Student: How does this 67-residue minibinder sit on its target, a DUF4019 domain-containing protein from Sphingomonas sp. Leaf339?

Target: MTVRYEVMSLAGVAALLIAGPAAAEPGQYAGALKKMLSETAAGNCPADLMGDRLLAACKEQLPRMRTALVAEGPIKTMTFATAVGQGEERIETYDVTFTKGTTAKWQIGIFQNRKFQVTYSNG

Starting binder: NMLSFVPDEIRDFMEQVSKESPEEALKKIEEKQEELEKKEEKSEDDKIFELVLKDMKHSTKEEIAAQ

Modelled complex:
């Protein structure tokens, strides 16, 4: 599936608008996202991080997800990009670069009852 | 290709809109938001979907603005 959101679209002007010092609230979920992606590449869905529905979805898609993530190689960098929502409604977006050179946006959030309810990528 | 750990309904919607131009994607996102808002009884999946749609709307608007 081709994702239509290309990296080049974020180029230019937005960099001028570092929205603020509340950017000192950088990504809160980077460690969890890294663990989820690395565990999935190893063939596991981390139940300690995933809410019941997220866990079920991970288990359903595990063979496909593992194959795709293994093909990308280990994570090289993970950079907080933006967040939408606050508290338990917050979803964070990260730019993830893999050792094979690809970059994709990954989202993680809706942290409720000490577990995440969503993790996804549109590329 | 959609790589997601979200419930099937949400994943199917994401896959549908990923095939569209950003303008069409935004339209479909807003239509889905309106549909969910009208539901009198929302499941937990519906509530999660509403939050994911807010993120998708934000991202899609950013893409349109960057054109």
């Amino acid at each position: 599936m081709t994702v239509r959101y290309e990296v080049m679209s974020l180029a230019g002007v937005a960099a001028l608008l570092i929205a603020g010092p509340a950017a000192a609230e950088p990504g809160q979920y980077a460690g969890a996202l890294k663990k989820m992606l690395s565990e999935t590449a190893a063939g596991n869905c981390p139940a300690d991080l995933m809410g019941d529905r997220l866990l079920a979805a991970c288990k359903e898609q595990l063979p496909r997800m593992r194959t795709a993530l293994v093909a990308e190689g280990p994570i090289k960098t993970m950079t907080f990009a933006t967040a939408v929502g606050q508290g338990e409604e917050r979803i964070e977006t990260y730019d993830v670069t893999f050792t094979k050179g690809t970059t994709a946006k990954w989202q993680i959030g809706i942290f409720q009852n000490r577990k995440f309810q969503v993790t996804y990528s549109n590329g | 290709n959609m790589l997601s750990f979200v419930p099937d309904e949400i994943r199917d919607f994401m896959e549908q809109v990923s095939k569209e131009s950003p303008e069409e994607a935004l339209k479909k996102i807003e239509e889905k938001q309106e549909e969910l808002e009208k539901k009198e009884e929302k499941s937990e999946d519906d509530k999660i979907f509403e939050l994911v749609l807010k993120d998708m709307k934000h991202s899609t608007k950013e893409e349109i603005a960057a054109q």

Tutor: A short binder strand pairs with the target's backbone at Thr119 and Ser121, setting Leu3 and Phe5 against mostly hydrophobic side chains. The binder's third helix lies across target Arg53, Ile110, Tyr120 and Val84. All structures and outcomes here are computed, not measured.

Student: My colleague expects methionine in place of the binder's Phe5 to weaken binding. Does it?

Tutor: No, predicted binding is stronger. Methionine loses target Thr40 but keeps Met50, Leu54, Cys58, Met65 and Thr119. Its flexible chain may fit this greasy pocket better than a rigid ring. This variant becomes the incumbent, the best design so far and the base for further substitutions.

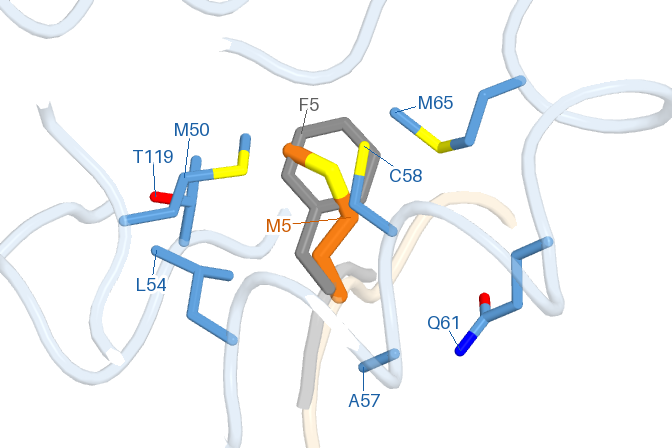
Methionine (orange) in place of Phe5 (gray), with target Met50, Leu54 and Met65 in blue. In every panel, a dashed line is a polar contact in that particular model; only those that persist from model to model count as bonds in the text.

Student: Is binding stronger or weaker with phenylalanine in place of Met5, leucine in place of both Asp45 and Val52, and tyrosine in place of Leu51?

Tutor: Much weaker, by prediction. Phenylalanine refills the pocket, but Leu45 cannot keep aspartate's salt bridge to target Arg53. Tyr51 and Leu52 add bulk without gaining partners. Any of these could contribute.

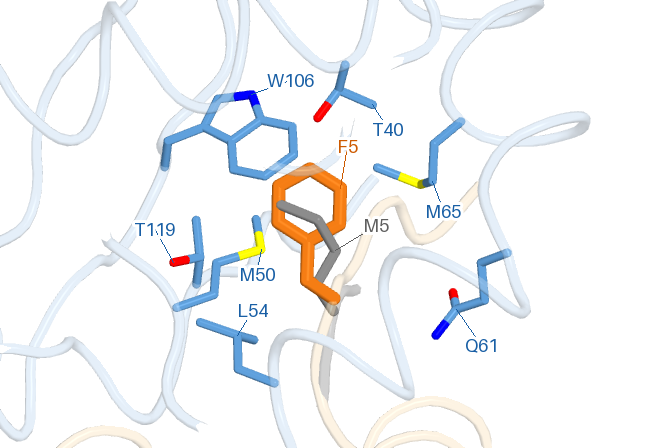
Phenylalanine in place of Met5, with target Thr40, Met65 and Trp106.

Student: Do glycine in place of Met2 and lysine in place of Met14 destabilize the association?

Tutor: Yes, the modelled association is less stable. Gly2 loses a backbone hydrogen bond to target Arg64, while Lys14 stays against target Tyr120 and bonds to Asn122. Glycine's floppiness, or a charge beside the ring, may outweigh that new bond.

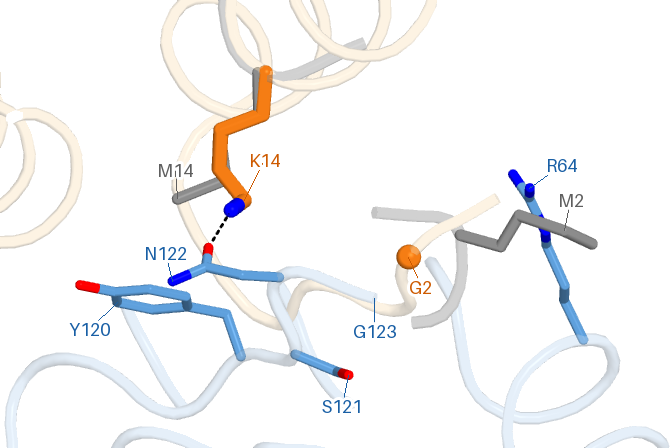
Glycine in place of Met2 and lysine in place of Met14, with target Arg64, Tyr120 and Asn122.

Student: Gain, loss or neutral: proline in place of Met5 and leucine in place of His58?

Tutor: A large predicted loss. Proline lacks an amide hydrogen, and the backbone bond to target Thr119 disappears. Leu58 still touches target Val84, so disrupted strand pairing is the likelier cause.

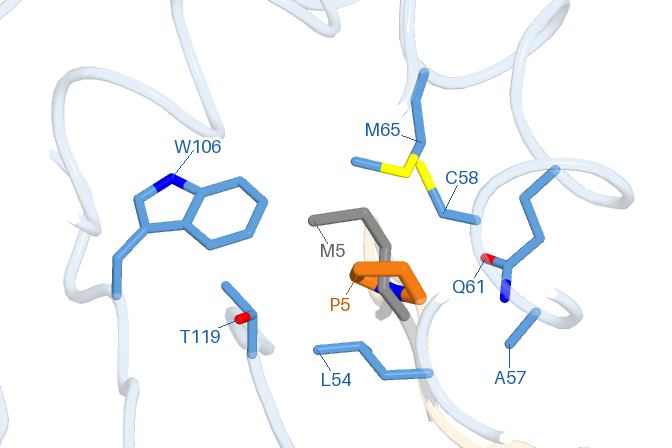
Proline in place of Met5, with target Cys58 and Thr119.

Student: My colleague suspects poorer binding with proline in place of Leu3, glutamine in place of Met5, glycine in place of Asp45 and valine in place of Leu51. Do you agree?

Tutor: Yes, predicted binding is poorer. Pro3 loses the backbone bond to target Ser121, and Gly45 the salt bridge. Gln5 bonds to target Thr40 but leaves Met50 and Leu54, probably a poor trade in a hydrophobic pocket.

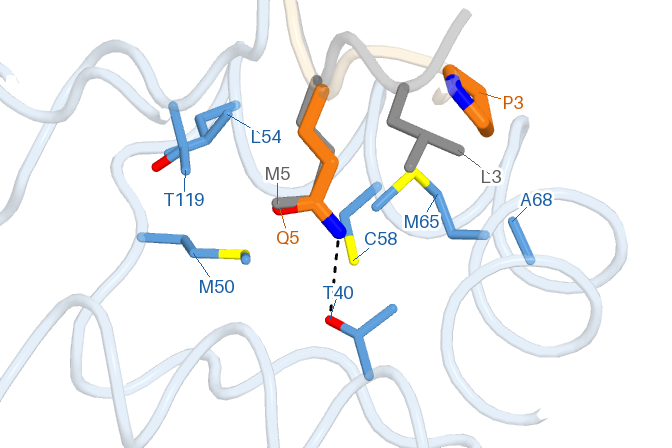
Glutamine in place of Met5 and proline in place of Leu3, with target Thr40 and Met65.

Student: Is the variant with leucine in place of Val52 stronger or weaker than the incumbent?

Tutor: Far weaker in the predictions. Leucine keeps target Tyr120 and adds Val118, while binder Glu44 leaves target Arg53. These contacts hardly explain so large a drop; perhaps the longer side chain disturbs how the helix sits.

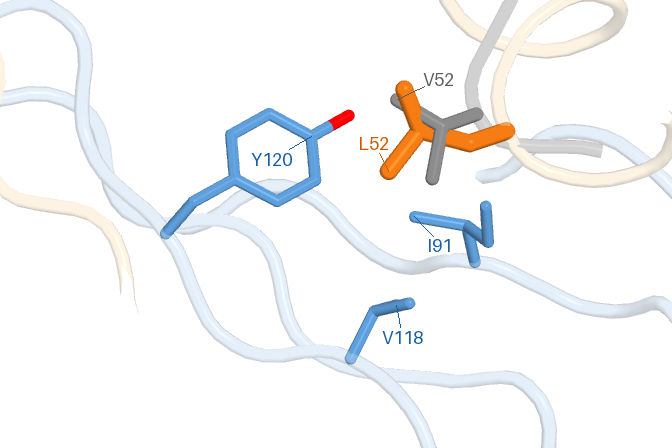
Leucine in place of Val52, with target Val118 and Tyr120.

Student: Is the complex less stable with isoleucine in place of Leu3 and phenylalanine in place of Asp55?

Tutor: Yes, computed stability falls sharply. Ile3 retains leucine's partners. Phe55 reaches target Val84 and Gln107 but cannot hydrogen-bond to Tyr120, which also loses contact with binder Val52. That makes position 55 the likelier cause.

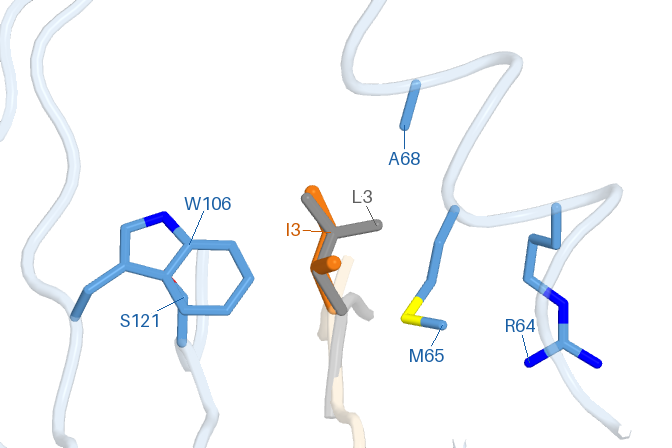
Isoleucine in place of Leu3, with target Met65, Ala68 and Trp106.

Student: How would you label threonine in place of Leu3, glutamate in place of Asp8, lysine in place of Glu15 and alanine in place of Val52?

Tutor: A large loss in predicted binding. Thr3 gives up target Ala68, Lys15 loses a salt bridge to target Arg64, and Ala52 scarcely reaches target Tyr120. Glu8 leaves a negative charge beside target Glu60.

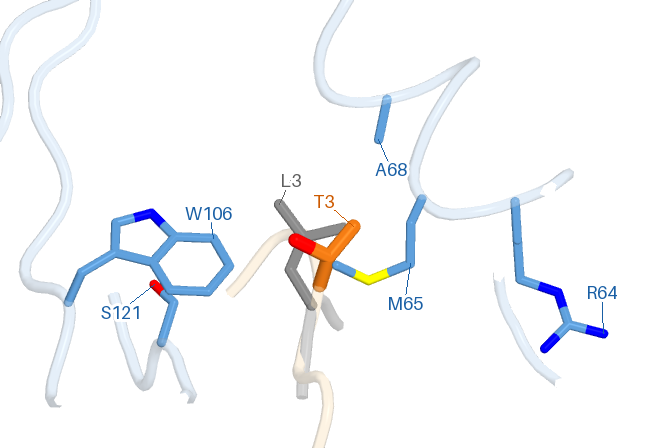
Threonine in place of Leu3, with target Met65 and Ala68.

Student: Would lysine in place of Arg11 and leucine in place of Asp55 weaken binding, as my colleague thinks?

Tutor: Yes, the predicted weakening is large. Lys11 only grazes target Gln61, where arginine rested. Leu55 gains packing but loses the hydrogen bond to target Tyr120, again suggesting that this tyrosine wants a polar partner.

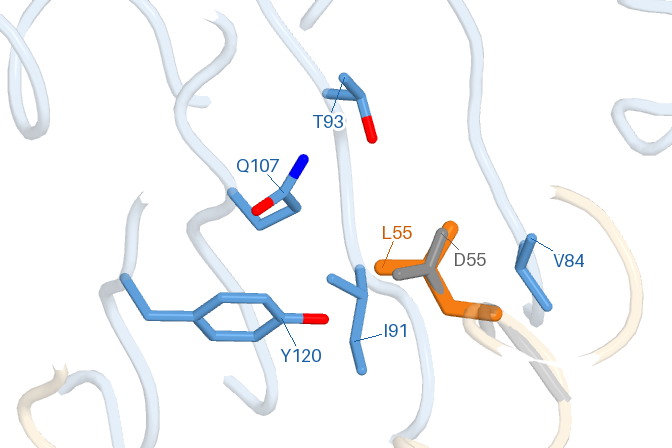
Leucine in place of Asp55, the old binder overlaid on the new pose, with target Ile91 and Tyr120.

Student: Stronger or weaker: aspartate in place of Met2, leucine in place of Ser4, arginine in place of Asp8 and tyrosine in place of Asp55?

Tutor: Much weaker, as modelled. Arg8 forms a salt bridge with target Glu60, and Tyr55 bonds to target Gln107 and the backbone of target Tyr5. Yet target Tyr120 loses both its hydrogen bond and binder Val52, which may matter more.

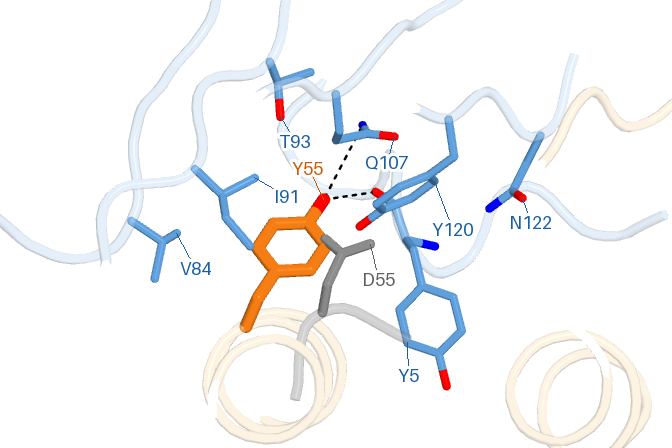
Tyrosine in place of Asp55, with target Tyr5, Gln107 and Tyr120.

Student: Do glutamine in place of Asp55 and lysine in place of Glu63 make association less stable?

Tutor: No, it is predicted to be more stable, and both enter the incumbent. Gln55 keeps the hydrogen bond to target Tyr120 and contact with Ile91, while its longer chain adds packing against Gln107 and Tyr120. Lys63 has no lasting target contact, so glutamine probably matters more, though it is not isolated.

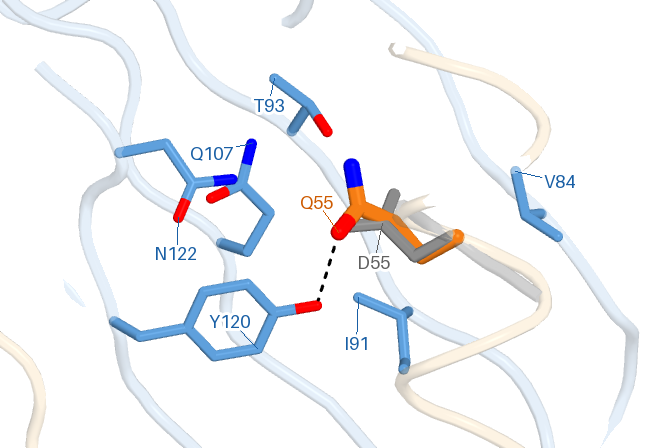
Glutamine in place of Asp55, with target Ile91, Gln107 and Tyr120.

Student: What label fits valine in place of Ser4, isoleucine in place of Val6, lysine in place of Val52 and asparagine in place of His58?

Tutor: A large predicted loss. The binder cannot be placed reliably, so contacts offer no explanation. A long, charged lysine might fit badly where valine met target Tyr120.

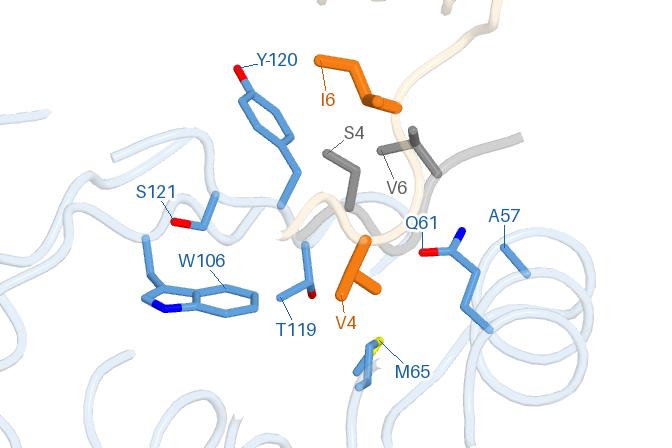
Valine in place of Ser4 and isoleucine in place of Val6, with target Gln61 and Tyr120.

Student: My colleague expects poorer binding from phenylalanine in place of Leu3, arginine in place of Asp8, isoleucine in place of Arg11 and leucine in place of Glu44. Is that so?

Tutor: Yes, the predictions agree. Phe3 keeps the same partners and Arg8 pairs with target Glu60. However, Leu44 forfeits a salt bridge to target Arg53 and Ile11 nearly leaves target Gln61, possibly outweighing the new pairing.

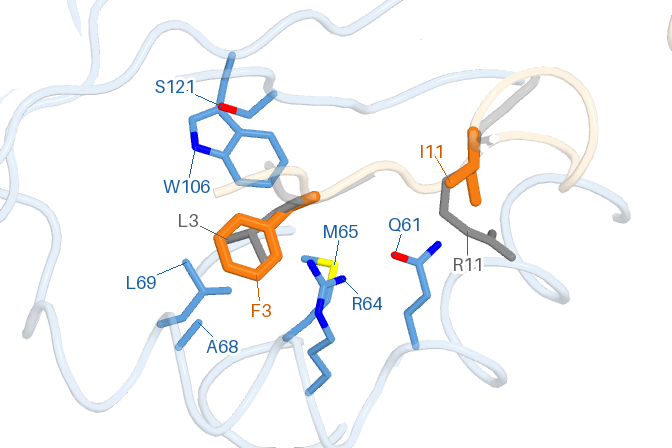
Phenylalanine in place of Leu3 and isoleucine in place of Arg11, with target Gln61 and Trp106.

Student: Does leucine in place of Asn1 give a stronger or weaker binder?

Tutor: Neither; predicted binding is on par with the incumbent, which stays. Both residues merely brush the target near Gly123, so this end seems to contribute little.

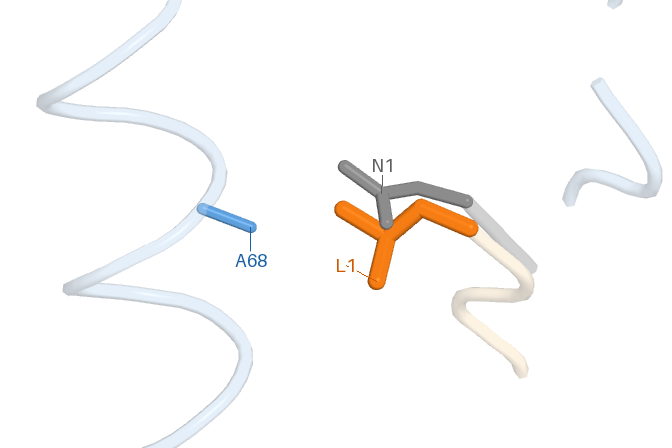
Leucine in place of Asn1, with target Ala68.

Student: Is association destabilized by alanine in place of Val6, leucine in place of Ile48, tyrosine in place of Leu51 and asparagine in place of Gln55?

Tutor: Yes, modelled stability drops greatly. Ala6 loses target Val118 and Tyr120. Asn55 still bonds to target Tyr120 but no longer packs against it or Gln107. Positions 48 and 51 keep their partners, so the shortened side chains look responsible.

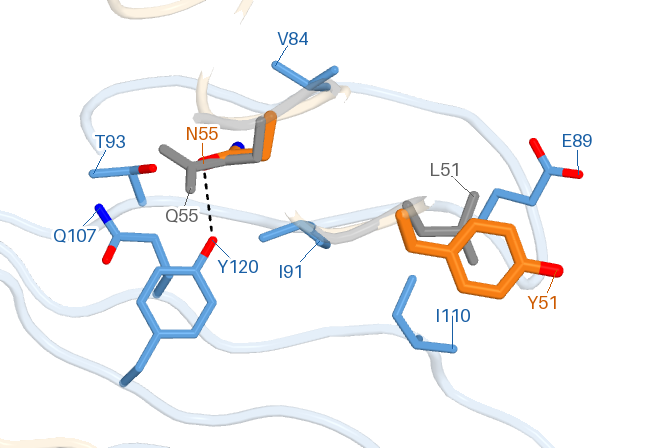
Asparagine in place of Gln55 and tyrosine in place of Leu51, with target Ile110 and Tyr120.

Student: Gain, loss or neutral: valine in place of Met2 and lysine in place of Glu37?

Tutor: Neutral by prediction, so neither is kept. Val2 preserves the bond to target Arg64, which uses the binder's backbone, and position 37 has no persistent target contact either way.

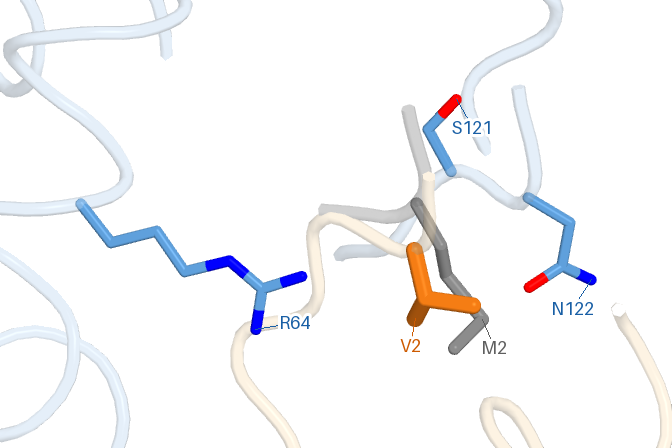
Valine in place of Met2, with target Arg64.

Student: Does binding suffer, as my colleague believes, with alanine in place of Ser4, proline in place of both Asp8 and Leu51, and isoleucine in place of Glu9?

Tutor: No, predicted binding strengthens, and this variant becomes the incumbent. Pro8 removes a negative charge near target Glu60, plausibly easing repulsion. Pro51 retains target Glu89 and Ile110, while Ala4 and Ile9 make little or no contact. None can be credited alone.

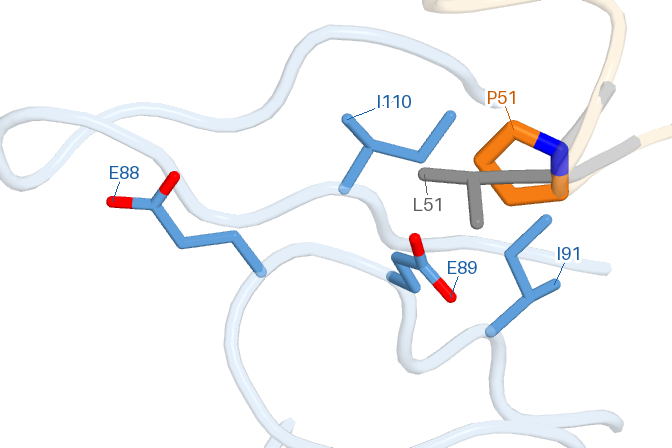
Proline in place of Leu51, with target Glu89 and Ile110.

Student: Is binding stronger or weaker with leucine in place of both Met5 and Val52, arginine in place of Pro51 and isoleucine in place of His58?

Tutor: Far weaker, as computed. Branched Leu5 loses target Met50, Leu54 and Ala57, and Ile58 leaves target Val84, although Arg51 gains a salt bridge to target Glu88. Leu52, costly by itself earlier, probably contributes.

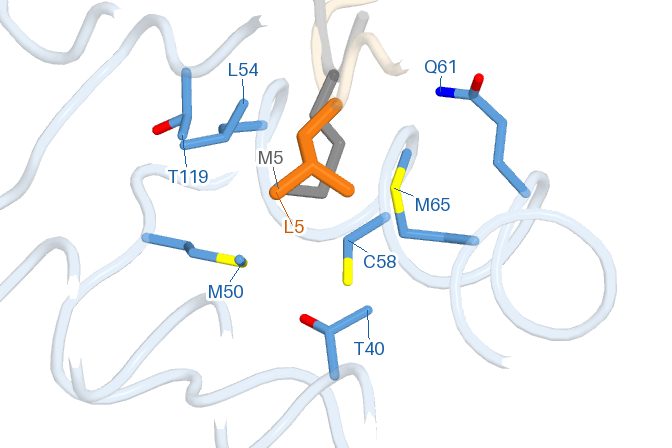
Leucine in place of Met5, with target Met50, Leu54 and Met65.

Student: Which design is best overall?

Tutor: The incumbent with Ala4, Met5, Pro8, Ile9, Pro51, Gln55 and Lys63, predicted to bind far better than the start.

Its sequence: NMLAMVPPIIRDFMEQVSKESPEEALKKIEEKQEELEKKEEKSEDDKIFEPVLKQMKHSTKEKIAAQ

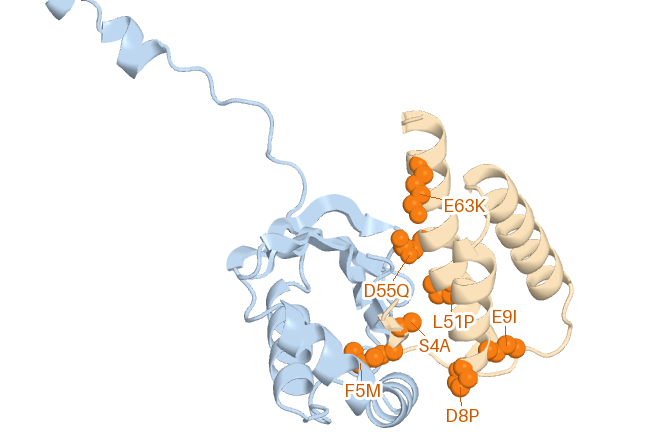
The final complex, target pale blue and binder pale orange, with side chains that differ from the start as orange spheres.

Student: What does this target want from a binder?

Tutor: The predictions favor a strand paired with target Thr119 and Ser121, with hydrophobic Leu3 and flexible Met5 around target Met65. Around target Tyr120 they favor binder Val6, Met14, compact Val52 and Gln55, which both packs and hydrogen-bonds. Acidic residues at binder positions 44 and 45 appear to suit target Arg53, and an uncharged position 8 may suit target Glu60.

The clearest thing to avoid is leucine at 52. On the less certain evidence of combined substitutions, the predictions also disfavor proline at 3 or 5, shrinking the side chains around target Tyr120, and trading the hydrogen bond at 55 for bulk.